User: A phenylalanine sits among the methionine, alanine and lysine side chains on one face of a fungal endoribonuclease L-PSP. What does a 92-residue minibinder need at this site?

The target is: MPFSAAVKSNGMVYLSGNIGMDPKTNELVGGDIKDRTRMIMTIITNVLKDSGSDIQNIIKCNVFLTDMKDFAAMNEAYLEFFPDPKQKPARTCVQVAGLPLETDVEIECTAHL

The starting binder is: SDEEEDEAEFRRRSGVLAQELREAIMFFRMFLEKNRGNDSEEAREIREALLRVARRVIREAEELLEEFPEIQNEDTERLRALIAQLREVMRQ

Folding the sequences together gives this model.
């Protein structure tokens, strides 16, 4: 439900965190952390478009990793979605004790309409 | 004014890059602490990936400084200090 994953208020769109669940299978995308990061960013883009926004309107991302050894791999996949470095949002990336379904990455973002 | 718009754009972009520089410094330092004496192929691959991250964010920060050469303030000093710190970490 794309609209249930986003809340609009005062010209902003607040998205729930995403862990790279394939919407067709309801399972985490297999492969490595880059594959999951790409699925997450694709889901975020689709939710934003359904909300009347788009990826270029993102102003902040929060990235949660379970292992900091994965930072560089995550970062490479993440940056595929921001090809213009002048348009990158603010970002916080931290390590957490665990994530749902024992996945390795979760991303949430905030965008303007 | 055009000067006010340039300073606002610079401040926004420098803030993003400063945070990315801090992230790269932190992750690289954590890698070095956890992998002292580790010569495995896995450790070498992670180090090379961290170096790619570091080189990219340094290039972007330096390009921002070159794009706005007339801006000289606390943000420019912070970026230069963070670039220097990351370069030092990369040499370890």
């Amino acid at each position: 439900m794309p609209f249930s994953a986003a809340v609009k208020s005062n010209g902003m769109v607040y998205l729930s965190g995403n862990i790279g669940m394939d919407p067709k299978t309801n399972e985490l995308v297999g492969g490595d952390i880059k594959d999951r990061t790409r699925m997450i960013m694709t889901i975020i883009t689709n939710v934003l478009k359904d909300s009347g926004s788009d990826i270029q309107n993102i102003i902040k991302c929060n990235v949660f990793l379970t292992d900091m050894k994965d930072f560089a791999a995550m970062n490479e996949a993440y940056l595929e979605f921001f090809p213009d470095p002048k348009q990158k949002p603010a970002r916080t990336c931290v390590q957490v004790a665990g994530l749902p379904l024992e996945t390795d990455v979760e991303i949430e973002c905030t965008a303007h309409l | 004014s055009d000067e006010e718009e340039d300073e606002a754009e610079f401040r926004r972009r420098s803030g993003v890059l400063a945070q990315e520089l801090r992230e790269a410094i932190m992750f690289f330092r954590m890698f070095l602490e956890k992998n002292r004496g580790n010569d495995s192929e896995e450790a070498r691959e992670i180090r090379e990936a961290l170096l790619r991250v570091a080189r990219r964010v340094i290039r972007e920060a330096e390009e921002l400084l070159e794009e706005f050469p007339e801006i000289q303030n606390e943000d420019t000093e912070r970026l230069r200090a963070l670039i220097a710190q990351l370069r030092e970490v990369m040499r370890q």

Expert: Every structure and binding outcome here is computed by a model that predicts and assesses interfaces, and none is measured. That phenylalanine is the target's Phe71, and two binder helices lie across it. Binder Phe27 and Val53 touch the ring, while binder glutamates pair with the target's Lys86, Lys88 and Arg91. Each trial edits the incumbent, the best design so far, and is compared with it.

User: What happens with A49L, L50I and E60D?

Expert: Predicted affinity is far lower. In the binder's second helix, Ala49 grazes target Ala72, Leu50 rests on it, and Glu60 meets target Pro85 and forms a salt bridge with Lys88. The variant cannot be placed reliably. A shorter acid may fall short of the lysine, or leucine may crowd Ala72, but neither effect is isolated.

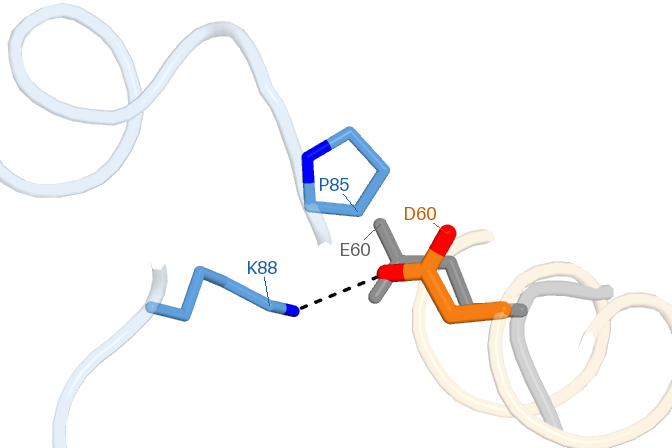
E60D is shown near target Pro85 and Lys88, with the old side chain gray, the new one orange and target residues blue. In every panel, a dashed line is a polar contact in that particular model; the text counts only contacts that most of the models share.

User: How about R12K with A49M?

Expert: The pair ranks worse. Binder Arg12, in the first helix, donates a hydrogen bond to the backbone of target Lys86. Lysine may reproduce that poorly, and methionine adds bulk beside target Ala72, although the variant's position is too uncertain to tell.

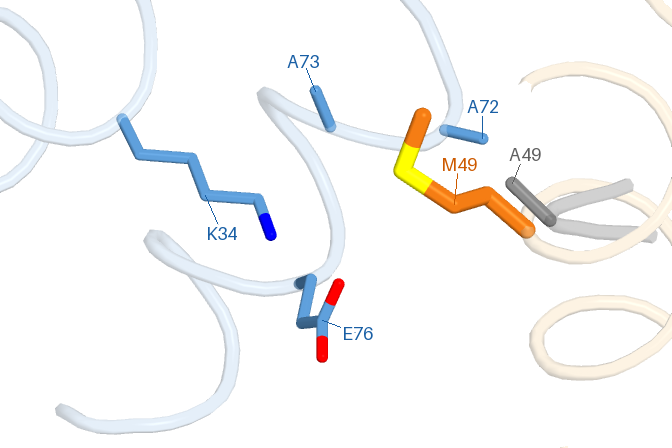
A49M is shown with target Lys34, Ala72, Ala73 and Glu76.

User: What does L50F do alone?

Expert: It ranks about the same, so the starting design stays. Where leucine touches target Ala72, the ring also reaches Lys69 and Phe71. Elsewhere, binder Val16 leaves target Pro89, and binder Arg52 approaches the like-charged target Lys34. These changes may cancel out.

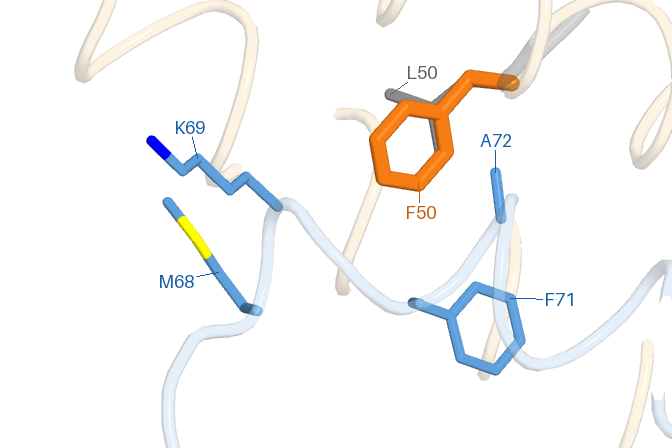
L50F is shown with target Met68, Lys69, Phe71 and Ala72.

User: And M30S with A49Y?

Expert: This is expected to be a much weaker binder, and it has no dependable pose. Binder Met30 lies against target Met68, a nonpolar contact that serine is probably too small to keep. Tyrosine may also be too large for the space beside target Ala72.

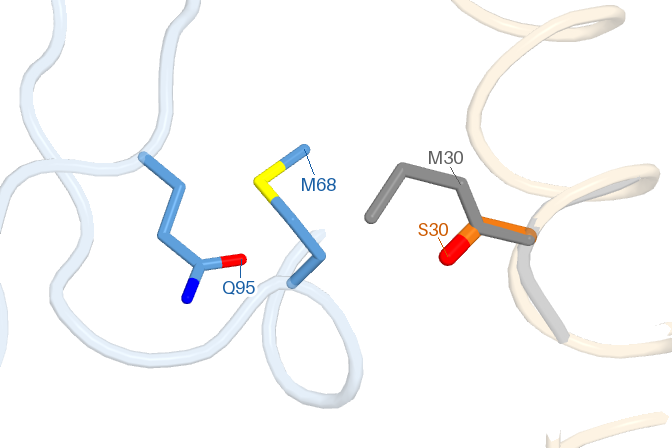
M30S is overlaid on the incumbent's pose near target Met68 and Gln95.

User: What comes of F27I, M30Y and A49F?

Expert: They score far below the incumbent. Binder Phe27 covers target Met68, Phe71 and Cys93, with Met30 alongside. The edits reshape that hydrophobic patch and enlarge position 49 at once, and with no clear placement the contacts cannot show which matters.

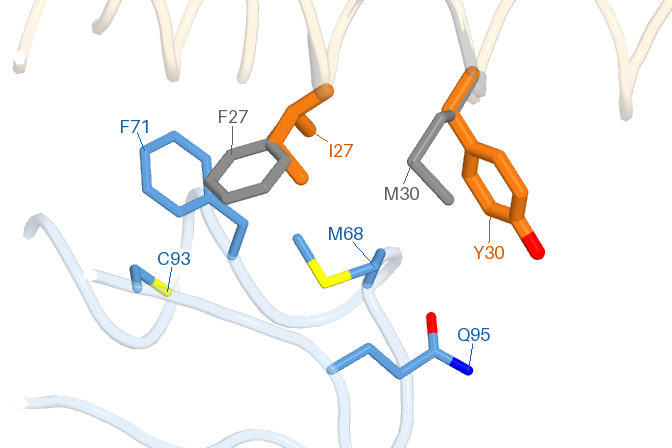
F27I and M30Y are overlaid on the incumbent's pose near target Met68, Phe71, Cys93 and Gln95.

User: How do R12T, Q19D and E60Y fare?

Expert: They are expected to reduce affinity sharply. They replace the arginine that bonds to target Lys86, a glutamine that skims target Arg91, and an acid paired with target Lys88. The new arrangement is unresolved, but losing two polar links to one loop is a plausible cause.

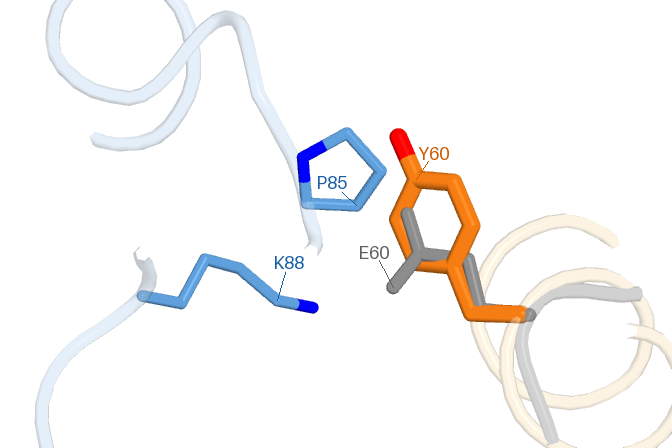
E60Y is overlaid on the incumbent's pose near target Pro85 and Lys88.

User: What about E20Q with L50I?

Expert: That trial ranks far worse, with no trustworthy pose. Binder Glu20 makes the other salt bridge to target Lys88, and glutamine has no charge to offer. Isoleucine, branched close to the backbone, may also fit less well against target Ala72.

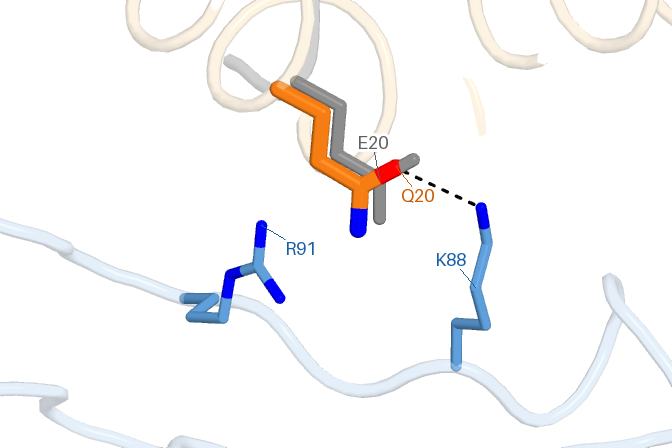
E20Q is shown with target Lys88 and Arg91.

User: What follows from M26K, A49G and L50F?

Expert: Predicted affinity is far higher, and all three edits enter the incumbent. Binder Lys26 gives up methionine's faint contacts with target Met68 and Cys93. Gly49 brushes target Ala72 and Glu76, and Phe50 settles on target Phe71 and Ala72. The binder's Lys34 now touches target Met68, while binder Arg52 nears the target's own Lys34. Since L50F alone makes little difference, the gain seems to need at least one companion edit. Glycine may let the helix sit closer, but no trial isolates it.

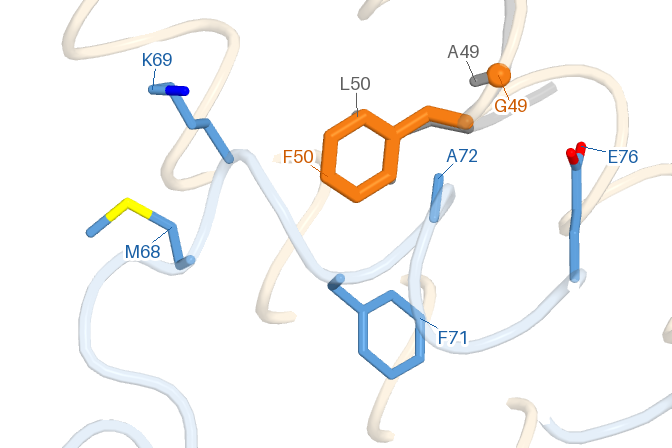
L50F and A49G are shown with target Met68, Lys69, Phe71, Ala72 and Glu76.

User: On that incumbent, what do E20Q and R52H do?

Expert: The design scores far below it. Binder Gln20 still touches target Lys88, but a hydrogen bond replaces the salt bridge. His52 makes no lasting contact, giving up arginine's pairing with target Glu76, and binder Phe50 leaves target Ala72. Losing two charge pairs probably outweighs any relief from the repulsion of target Lys34.

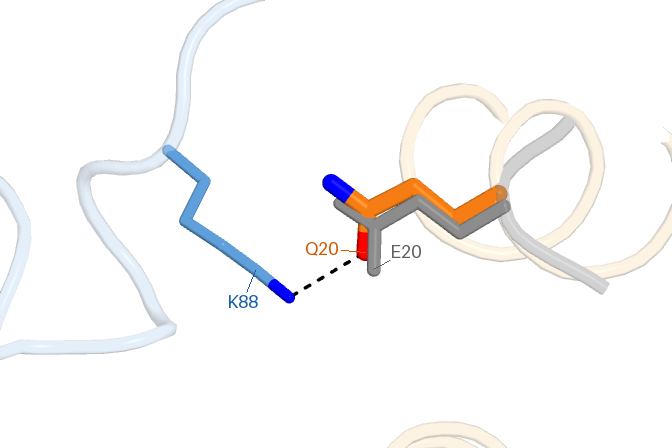
E20Q is shown with target Lys88.

User: And F50V by itself?

Expert: Predicted affinity is much lower. Valine only grazes target Ala72, where the ring covers both Ala72 and Phe71. Binder Val53 picks up Phe71, while binder Glu60 loses target Pro85. Valine appears too short to fill this hydrophobic space.

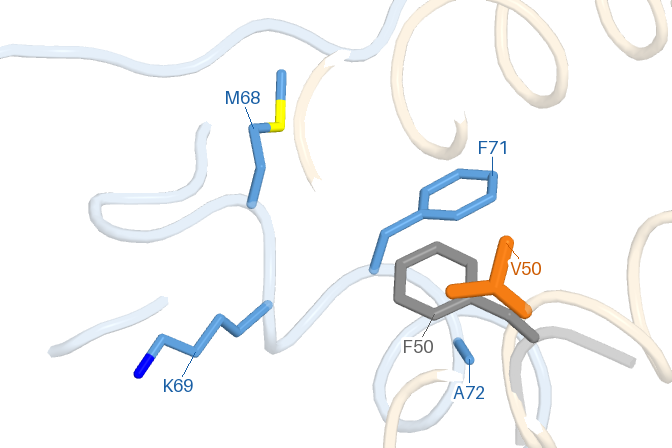
F50V is shown with target Met68, Lys69, Phe71 and Ala72.

User: What is the result of R13S, E23G and E67Q?

Expert: A far weaker binder is expected, and no convincing complex emerges. Binder Glu23 lies on target Phe71, pairs with Arg91 and accepts a hydrogen bond from the Cys93 backbone, all through a side chain that glycine lacks. At target Lys86, the other edits remove Arg13's like-charge contact and Glu67's salt bridge. Their separate shares are unknown.

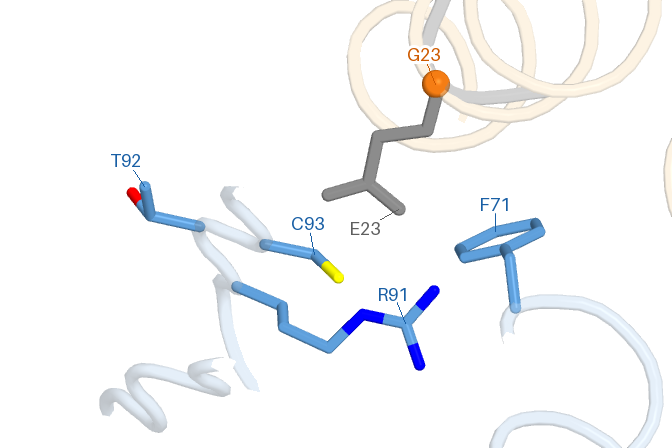
E23G is overlaid on the incumbent's pose near target Phe71, Arg91, Thr92 and Cys93.

User: How does F27V with F50Y compare?

Expert: It ranks much worse. Binder Val27 keeps target Met68 and Phe71 but loses Cys93 and Val94. Tyr50 stays on Phe71 and adds a hydrogen bond to the Met68 backbone, yet binder Met30 and Lys34 both come off Met68. The new bond apparently fails to repay the lost packing.

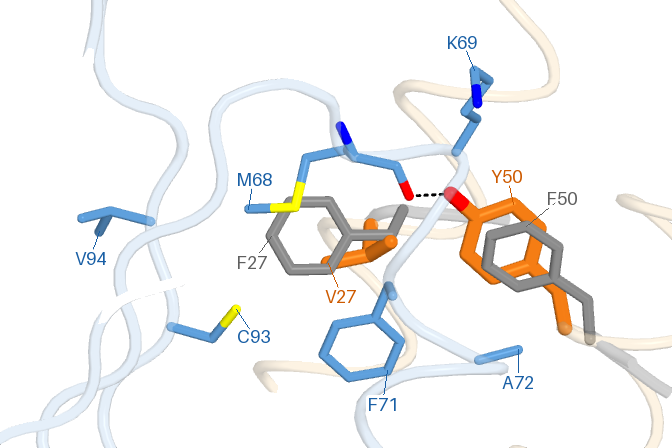
F27V and F50Y are shown with target Met68, Lys69, Phe71, Ala72, Cys93 and Val94.

User: What about F31W?

Expert: It is expected to enhance affinity and is carried forward. Both rings, at this position in the binder's first helix, lie against target Lys69, and the broader indole may cover more of the lysine's hydrocarbon stem. Binder Arg52 also moves clear of target Lys34, which may help, though binder Phe50 loses target Ala72.

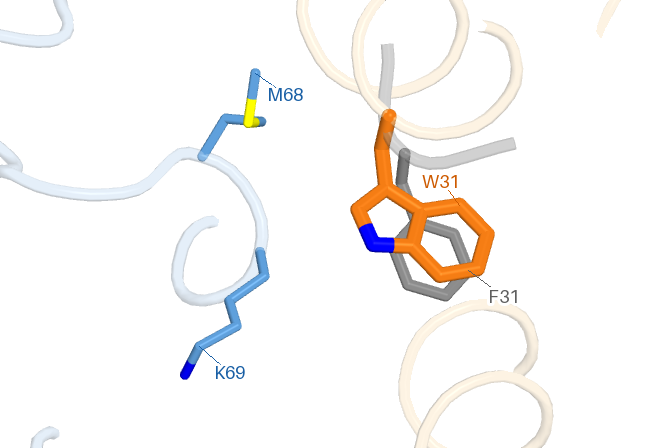
F31W is shown with target Met68 and Lys69.

User: What do E60Q and E67Y give?

Expert: They give a far lower predicted affinity. Binder Gln60 has only a hydrogen bond to target Lys88, in place of the salt bridge and the Pro85 contact. Tyr67 finds no stable partner, whereas glutamate pairs with target Lys86. Although binder Arg13 no longer has its charge close to Lys86, this basic loop seems to prefer acids opposite it.

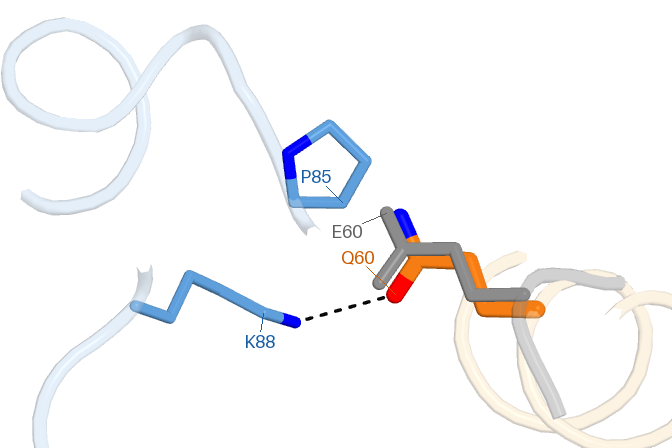
E60Q is shown with target Pro85 and Lys88.

User: And E23K, K34M and F50T together?

Expert: They score far below the incumbent, with no credible placement. Binder position 23 turns positive opposite target Arg91, position 34 changes beside target Met68, and position 50 loses the ring that lies on target Phe71. Repulsion and lost packing could both contribute.

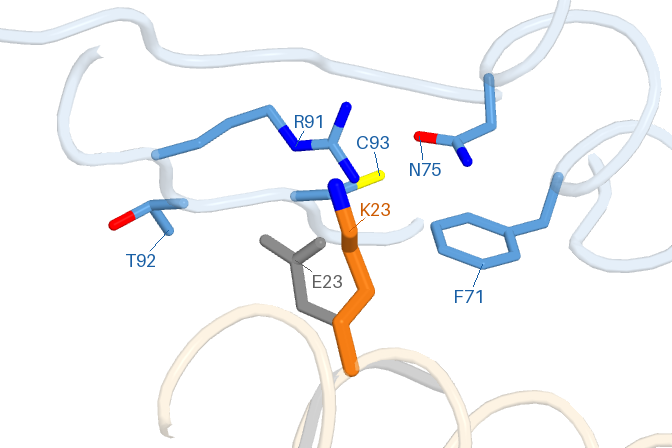
E23K is overlaid on the incumbent's pose near target Phe71, Asn75, Arg91, Thr92 and Cys93.

User: What does E23R do alone?

Expert: It is expected to reduce affinity greatly, and this one edit leaves the pose uncertain. Arginine would probably repel target Arg91, cannot replace glutamate as an acceptor for the Cys93 backbone, and may be too long to fit beside Phe71.

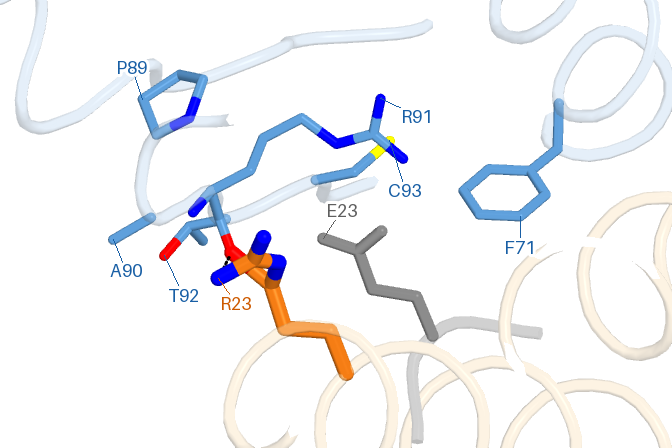
E23R is shown with target Phe71, Pro89, Ala90, Arg91, Thr92 and Cys93.

User: And E60Q alone?

Expert: It ranks worse. Again the salt bridge to target Lys88 becomes a hydrogen bond and the Pro85 contact goes, suggesting that the charge itself is useful. The drop is smaller than with E67Y included, so binder Glu67 probably contributes too.

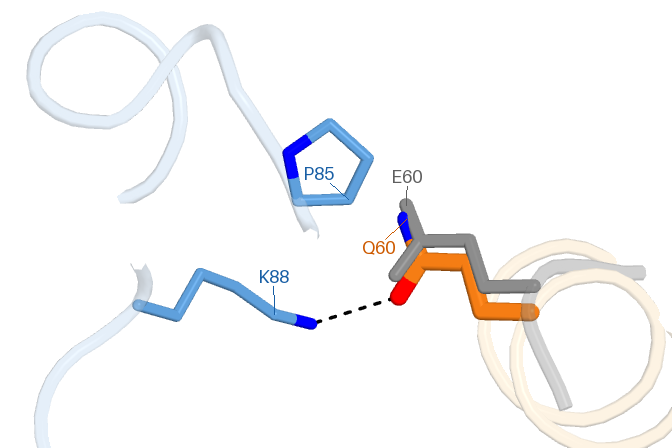
E60Q is shown beside target Pro85 and Lys88.

User: What happens with E23D and F27A?

Expert: This is expected to be a much stronger binder, and it becomes the incumbent. Binder Asp23 loses the salt bridge to target Arg91, but keeps its contacts with Phe71 and Cys93, including the backbone hydrogen bond, and adds Thr92. Ala27 retains target Met68 and Phe71 while releasing Cys93 and Val94. Binder Met30 gains target Gln95 and binder Val53 gains Phe71, though binder Lys34 leaves Met68. Shortening two side chains a helical turn apart may let the helix nestle against the target's strand, but neither edit can be credited alone.

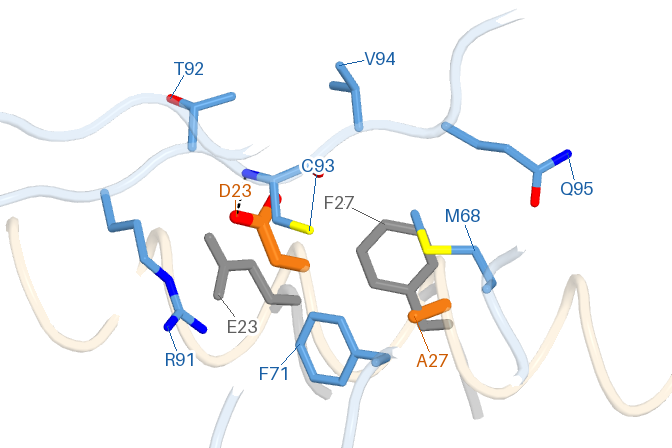
E23D and F27A are shown with target Met68, Phe71, Arg91, Thr92, Cys93, Val94 and Gln95.

User: How does R12A fare?

Expert: It scores below the incumbent. Alanine cannot make arginine's hydrogen bond to the backbone of target Lys86 and has no persistent contact of its own. Binder Ala24 gains a contact with target Phe71, apparently too little to compensate.

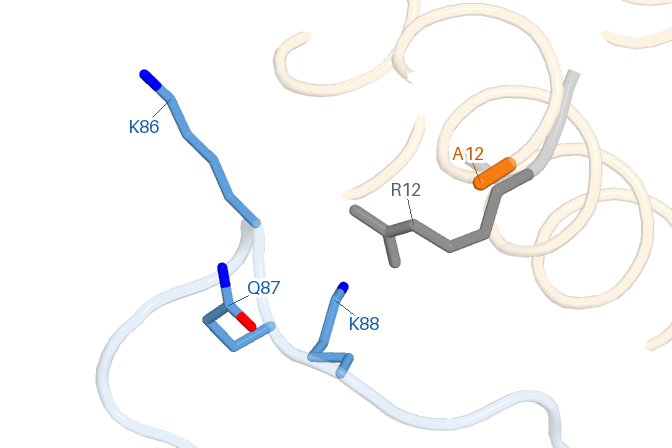
R12A is shown with target Lys86, Gln87 and Lys88.

User: Which design comes out best overall?

Expert: It is the one carrying E23D, M26K, F27A, F31W, A49G and L50F, which ranks far better than the start and has a confidently predicted interface.

Its sequence is: SDEEEDEAEFRRRSGVLAQELRDAIKAFRMWLEKNRGNDSEEAREIREGFLRVARRVIREAEELLEEFPEIQNEDTERLRALIAQLREVMRQ

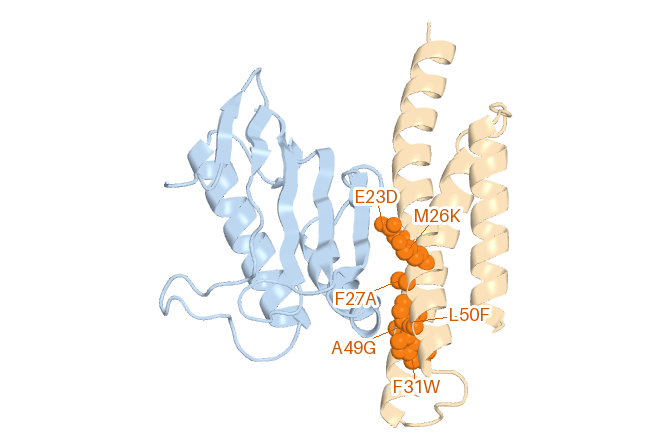
The final complex is shown with the target pale blue, the binder pale orange and side chains that differ from the start as orange spheres.

User: So what does this target want from a binder?

Expert: The predictions favor close nonpolar packing around target Met68, Lys69 and Phe71. On the binder, that means phenylalanine at 50 and tryptophan at 31, supported by Met30, Ile46 and Val53. They also favor an acid at 23 that bonds to the target's Cys93 backbone, with aspartate ranking best when paired with alanine at 27. Glycine at 49 is likewise supported only as part of a combination.

At the target's basic loop, they favor keeping binder Glu20 and Glu60 opposite Lys88, Glu67 opposite Lys86, and Arg12 on the Lys86 backbone. They argue against neutralizing those acids, putting a positive charge at 23, or shrinking 50 to valine. Bulk at 49 is also suspect, since every larger residue there ranks worse, although always alongside other edits.